Substitutions in a minibinder against shikimate kinase

The target was shikimate kinase from Actinomycetota.

Target sequence: MSKESFERHLVLVGLMGAGKSSAGALCAKRLERKFVDTDHMVEEAAGISVARIFATLGENEFRELERRAVSAASASEVPLVISCGGGVAIDPVNQEALRESGYVVWLDAPIRELAERATRKSGARPLLAEGDPVATLQALAEVRYGAYEAMADLRIDTAGLGVSAVADLIIKAISKGVTG

Starting binder, 70 residues: PSFYERVLFAVNAVKSRLTVEQLEQLRKEVEAAFVKDEDEHPEPLTAEDRDAVGDAMFLIFFERRKKEAQ

Predicted complex (target, then binder):
Amino acid sequence: MSKESFERHLVLVGLMGAGKSSAGALCAKRLERKFVDTDHMVEEAAGISVARIFATLGENEFRELERRAVSAASASEVPLVISCGGGVAIDPVNQEALRESGYVVWLDAPIRELAERATRKSGARPLLAEGDPVATLQALAEVRYGAYEAMADLRIDTAGLGVSAVADLIIKAISKGVTG
Amino acid sequence: PSFYERVLFAVNAVKSRLTVEQLEQLRKEVEAAFVKDEDEHPEPLTAEDRDAVGDAMFLIFFERRKKEAQ
Repeated sequence: MSKESFERHLVLVGLMGAGKSSAGALCAKRLERKFVDTDHMVEEAAGISVARIFATLGENEFRELERRAVSAASASEVPLVISCGGGVAIDPVNQEALRESGYVVWLDAPIRELAERATRKSGARPLLAEGDPVATLQALAEVRYGAYEAMADLRIDTAGLGVSAVADLIIKAISKGVTG
Repeated sequence: PSFYERVLFAVNAVKSRLTVEQLEQLRKEVEAAFVKDEDEHPEPLTAEDRDAVGDAMFLIFFERRKKEAQ
């Protein structure tokens, strides 16, 4: 595998709480690359928030904007760090574009730890009587983990790791072109 | 958790018990609630809030398609 400077995009996938934004931003800083978030790109293209896109334009238009954002990020001649929205990996068109243009890292952790990270600084339970972060992350995992596994070049178990340690692992992997 | 995260968790708690018609009504109510909260709190959504919005809508649409395929 290549020992040269890493020229492919760095692509991060994973559930909420996995640290895509924080680890991605740190990787981008260390690699001297621009950090982009596909949901933010969708908002910029539409001129309105994700919530308003769903409410006024609907799911089909959101997915079309999302495909355009992924296509634009994938086609960038400048290497990026790309954080993918949760539903990005499910669409085979997005999977193909990201695998062809980037090195895909799945940031993973045990569901309980992801739930704790996603609700850090909150009380033990949401104010609403319903809702369980663990059950919610399990439901999302059931739908998404097959896609993450299929597209990822590297899976990192982030259990017990801080953001800096995760970024170190990612950068070491892409610097070595790990084949053995 | 943020308001958007609380809505996400609530969606997951109820979605499997709902019919396709009830899921469509839930979708409308969730979208309206998100927009109303944004109107009342003009700060841009954080990345975490955007994730929660996307995941809530994803779970509703996925559950609806799953039930329609049954």

All structures and binding outcomes reported here were computed, and none was measured.

Variant 1. With P1M at the N-terminus and F61Y in helix 3, predicted binding improved. P1 had packed on target S122, and the longer, flexible methionine also reached target T119. Y61 kept the phenylalanine's contacts with target F54 and E59. The added packing may have helped, but the substitutions were not tested separately. This variant became the parent.

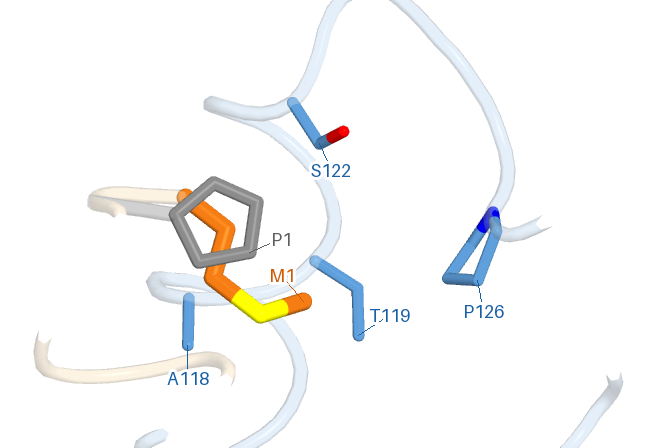
P1M beside target T119 and S122, with the old side chain gray, the new one orange and target residues blue. Here and below, any dashes link polar atoms that lie close in one sampled model; a bond that most other predictions lack is treated as absent in the text.

Variant 2. When E38R in helix 2 and D55N in helix 3 were made, modelled recognition of the target deteriorated sharply. E38 had hydrogen-bonded to target S49 and formed a salt bridge with target R52, while D55 had paired with target R144 and packed on L140. The variant could not be placed reliably, plausibly because charges complementing these arginines were reversed or removed. The parent was retained.

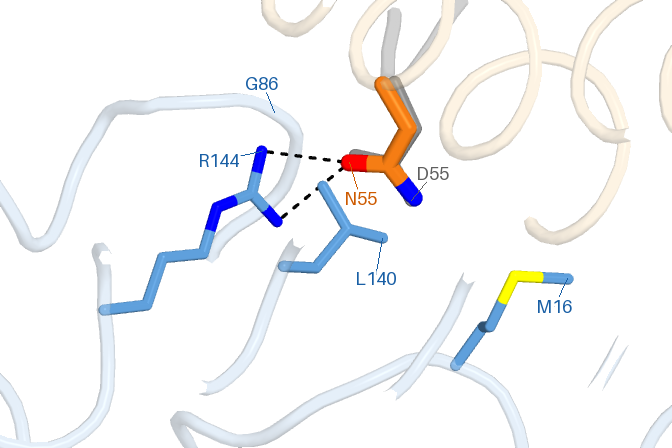
D55N with target M16, L140 and R144.

Variant 3. Introduced into the parent, A10M in helix 1 with A47P and R50P in helix 3 produced a large predicted loss in binding. Both alanines had only grazed the target, but R50 had packed on target D39, H40 and E43 and formed a salt bridge with E43. No dependable complex emerged. Proline removed that charge and may also have distorted the helix. The variant was discarded.

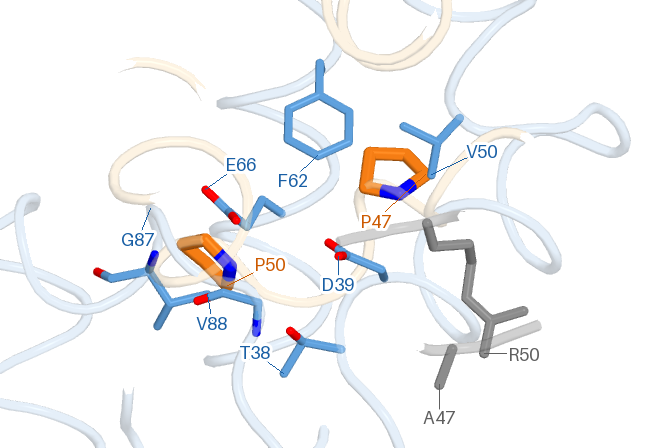
R50P and A47P laid onto the parent's pose, with target residues including D39, V50 and F62.

Variant 4. For A13V (helix 1), F34G (helix 2), and A47F and L59M (helix 3), computed binding fell far below the parent's. L59 had packed on target L140, F34 had brushed target A51, and A47 had lain near target S21 and D37. The binding mode became uncertain. Crowding by F47 or loosening of helix 2 by glycine were possible causes, and the parent was kept.

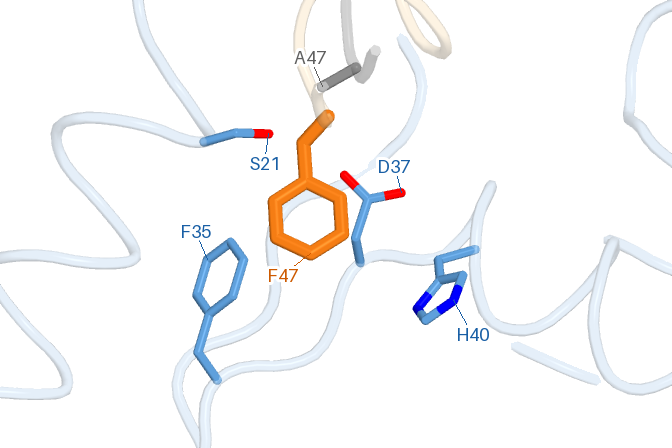
A47F with target S21, F35, D37 and H40.

Variant 5. The predicted result for D55E and R65N, both in helix 3, was a large loss. E55 preserved the aspartate's contacts with target L140 and R144. N65, shorter and neutral, lost the arginine's salt bridge to target E59, and binder E5 lost contact with target M16. The missing charge pair was a plausible cause, although a cost from the longer E55 was not excluded. The parent stood.

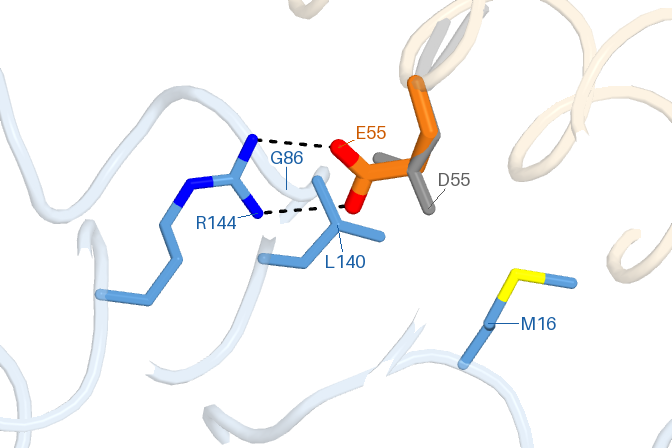
D55E with target M16, L140 and R144.

Variant 6. When the binder carried E5F, L8F and A13L in helix 1 and L59I in helix 3, its expected affinity fell. Both phenylalanines kept the earlier contacts, with F5 adding target A118 and F8 adding target L140. L13 scarcely met the target, and I59 stayed on target L140. Binder D55 gained contact with target M16, but E38 lost its salt bridge to target R52. Extra hydrophobic contact was evidently not sufficient, and the variant was dropped.

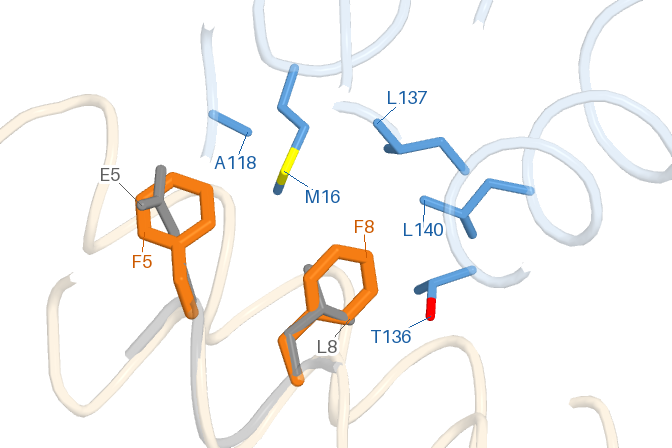
L8F and E5F with target M16, A118, T136 and L140.

Variant 7. With L8I, N12Y and V14N in helix 1, predicted binding deteriorated greatly. I8 kept target M16 but lost T136. N12 had packed on target T136, whereas Y12 extended to A135 and A139 and hydrogen-bonded to the A135 backbone. N14 made only marginal contact. The binder shifted, perhaps to accommodate the tyrosine, and new salt bridges from R50 to target D37 and from D51 to target K20 did not compensate. The parent was unchanged.

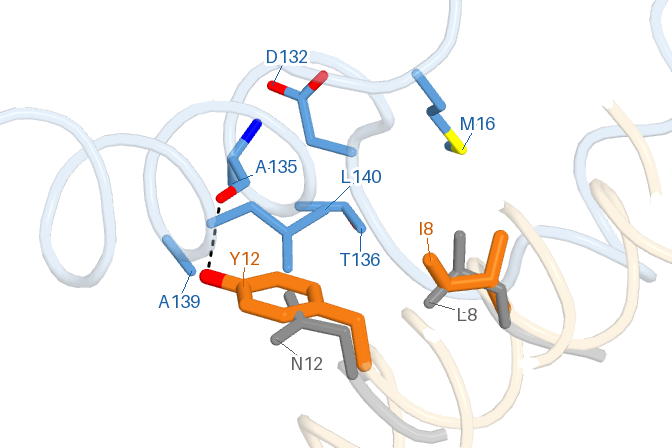
N12Y and L8I with target M16, A135, T136 and A139.

Variant 8. When F9T and A10N (helix 1) were combined with F62M and R65Y (helix 3), modelled recognition weakened severely. F9 had covered target G131, P133 and T136, binder F62 had packed on target V143, and R65 had paired with target E59. No reliable pose was found. Loss of the ring at position 9 or the charge at 65 could have been responsible. The parent was retained.

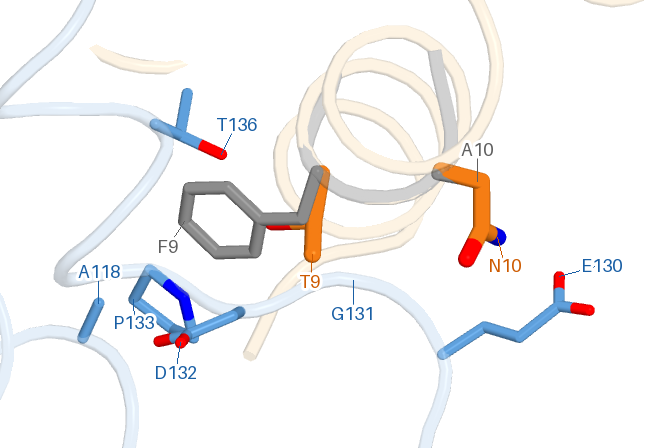
F9T and A10N laid onto the parent's pose, with target G131, P133 and T136.

Variant 9. Introducing E31K in helix 2 with D51T, V53D and F58R in helix 3 produced a large computed loss. E31 had rested on target F54 and A55, V53 on target V50 and A51, and F58 on target I90, L140, V143 and R144. D51 had lain near target D39. The variant's placement was uncertain, possibly because D53 put charge against a nonpolar patch and R58 faced target R144. It was not carried forward.

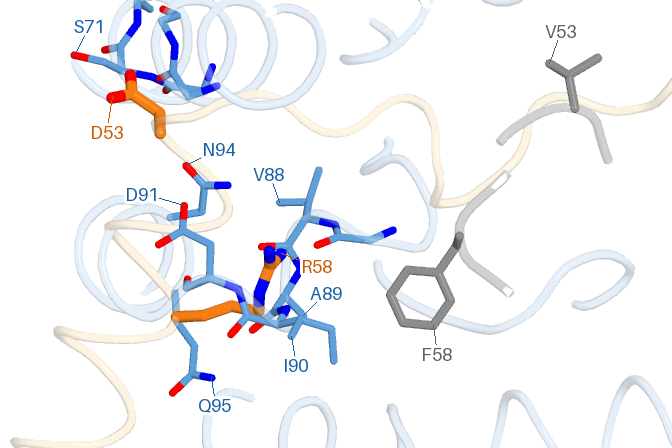
F58R and V53D laid onto the parent's pose, with target residues including V88, A89 and I90.

Variant 10. For E5Q (helix 1), L45S (a loop), and G54R and F58D (helix 3), predicted binding improved over the parent's. Q5 stayed on target M16 and added a hydrogen bond to the A118 backbone. Positions 45 and 54 had made no stable contact. S45 now hydrogen-bonded to target E43, while R54 packed on target F62, G85 and G86 and formed a salt bridge with target D39, despite lying near R144. D58 exchanged the phenylalanine's packing for salt bridges with target R63 and R144. Together the changes suggested a complementary charge network, although none was isolated. This variant became the parent.

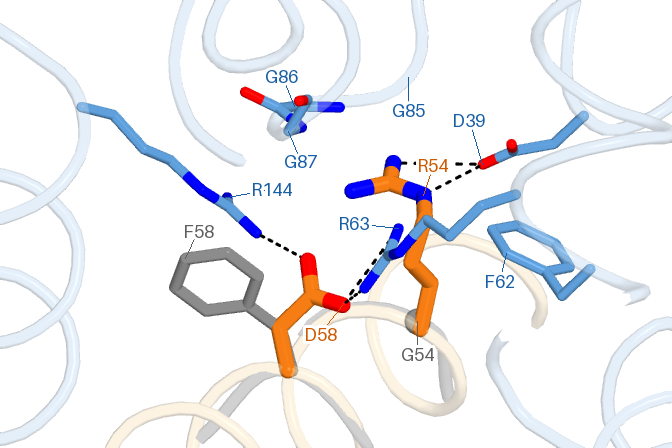
G54R and F58D with target D39, F62, R63 and R144.

Variant 11. The prediction for F9H and N12Q (helix 1), E31R (helix 2) and V53L (helix 3) was a large loss. H9 gained a hydrogen bond to target T136 but lost T119, and Q12 lacked the hydrogen bond that N12 made to the target A135 backbone. R31 hydrogen-bonded to the backbone of target F54, on which L53 now packed. Some packing appeared elsewhere, but Y61 left target F54 and E59, and R65 lost its salt bridge. The larger residues near target F54 may have displaced the end of helix 3. The parent was kept.

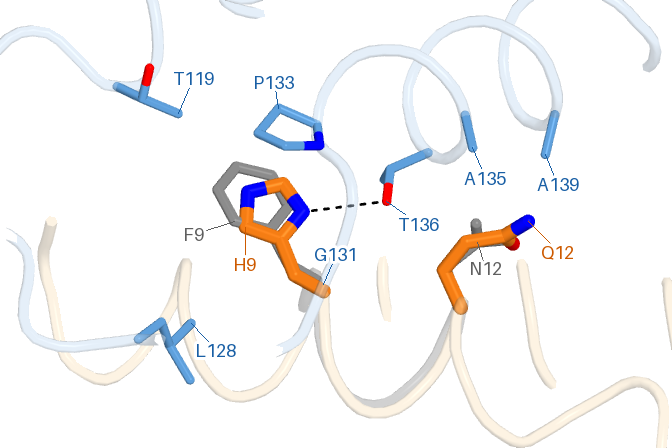
F9H and N12Q with target T119, P133, A135 and T136.

Variant 12. When helix 3 carried D55P and Y61R, expected affinity fell steeply. D55 had engaged target L140 and R144, and Y61 had packed on target F54 and E59. No trustworthy complex was obtained. The mid-helix proline removed a charge and probably strained the backbone, while arginine took away an aromatic contact. The variant was discarded.

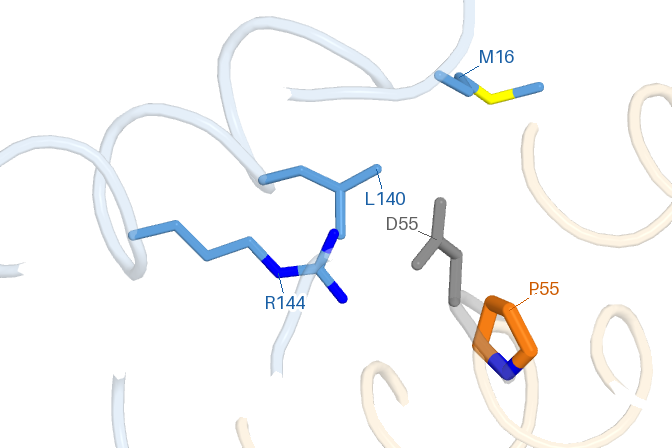
D55P laid onto the parent's pose, with target M16, L140 and R144.

Variant 13. With E38A and D39L in helix 2 and D58S and L59Y in helix 3, predicted binding deteriorated sharply. Binder E38 and D39 had paired with target R52, D58 with target R63 and R144, and L59 had packed on target L140. The pose became unreliable, consistent with the loss of acids facing these arginines, though the bulkier Y59 may have contributed. The parent stood.

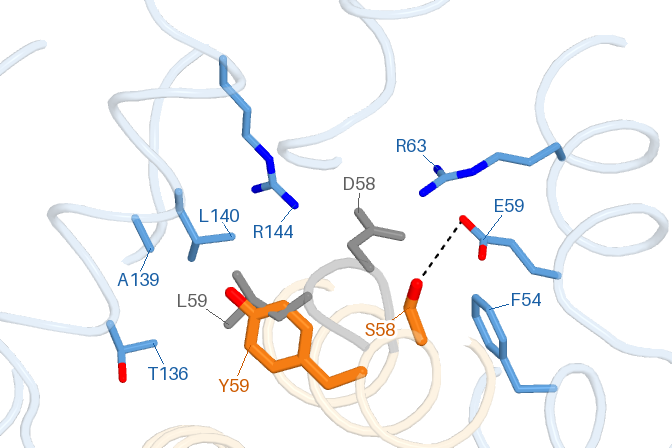
L59Y and D58S with target R63, L140 and R144.

Variant 14. When D37Y (helix 2) was made with D51A and F62A (helix 3), modelled recognition improved. Position 37 had no lasting target contact before or after, and A62 gave up packing on target V143. D51 had sat near the like-charged target D39, whereas A51 lightly touched target M16 and D39. Relief of repulsion was a reasonable but untested explanation. This variant became the parent.

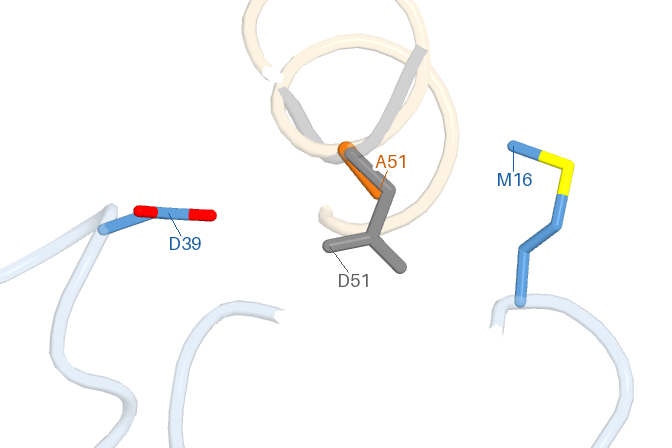
D51A with target M16 and D39.

Variant 15. Introduced into the parent, R6E and N12P (helix 1) with E31I (helix 2) produced a predicted loss in binding. E6 lost the arginine's salt bridge to target E130, and P12 lost the hydrogen bond to the target A135 backbone. I31 still packed on target F54 and A55. F9 moved from target G131 toward A118 and D132, Q5 lost its hydrogen bond, and F34 left target A51. Weaker polar anchoring of helix 1 may have accounted for the decline. The parent was retained.

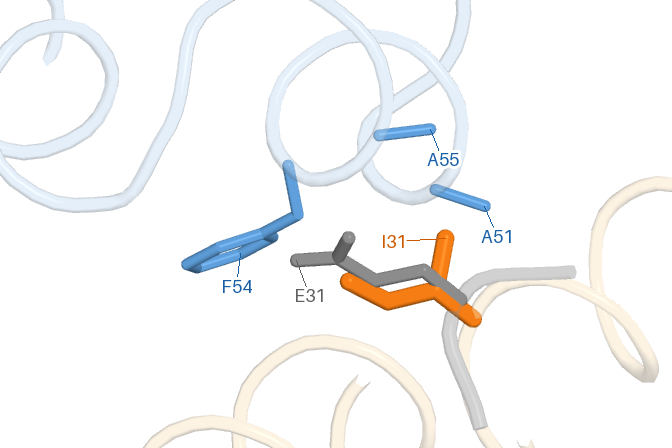
E31I with target A51, F54 and A55.

Variant 14 was the best design overall, with a confidently modelled interface and far better predicted binding than the start. It carried P1M, E5Q, D37Y, L45S, D51A, G54R, F58D, F61Y and F62A.

Final sequence: MSFYQRVLFAVNAVKSRLTVEQLEQLRKEVEAAFVKYEDEHPEPSTAEDRAAVRDAMDLIYAERRKKEAQ

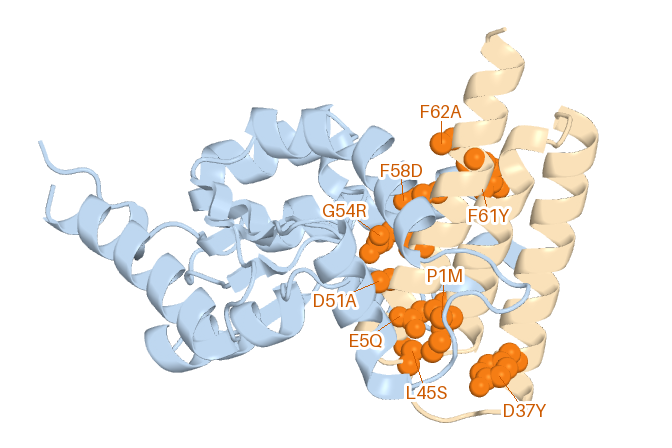
The final complex, with the target pale blue, the binder pale orange and side chains differing from the start as orange spheres.

Because substitutions were always combined, preferences at single positions remained inferences. The predictions favored charge complementarity along helix 3: acids at 55 and 58 facing target R144 and R63, arginines at 54 and 65 facing target D39 and E59, and a small neutral residue at 51. R50 and S45 met target E43. Nonpolar or aromatic side chains at 53, 57, 59 and 61 covered target V50, A51, F54 and L140. In helix 2, acids at 38 and 39 suited target S49 and R52. At the N-terminal end, the predictions favored M1, L8 and F9 packing on target T119, M16, P133 and T136, supported by amides at 5 and 12 bonding to the target backbone and by R6 pairing with target E130. They disfavored variants that put proline in a helix, removed or reversed paired charges, or added bulk at positions 8, 12 and 47, even where new contacts formed.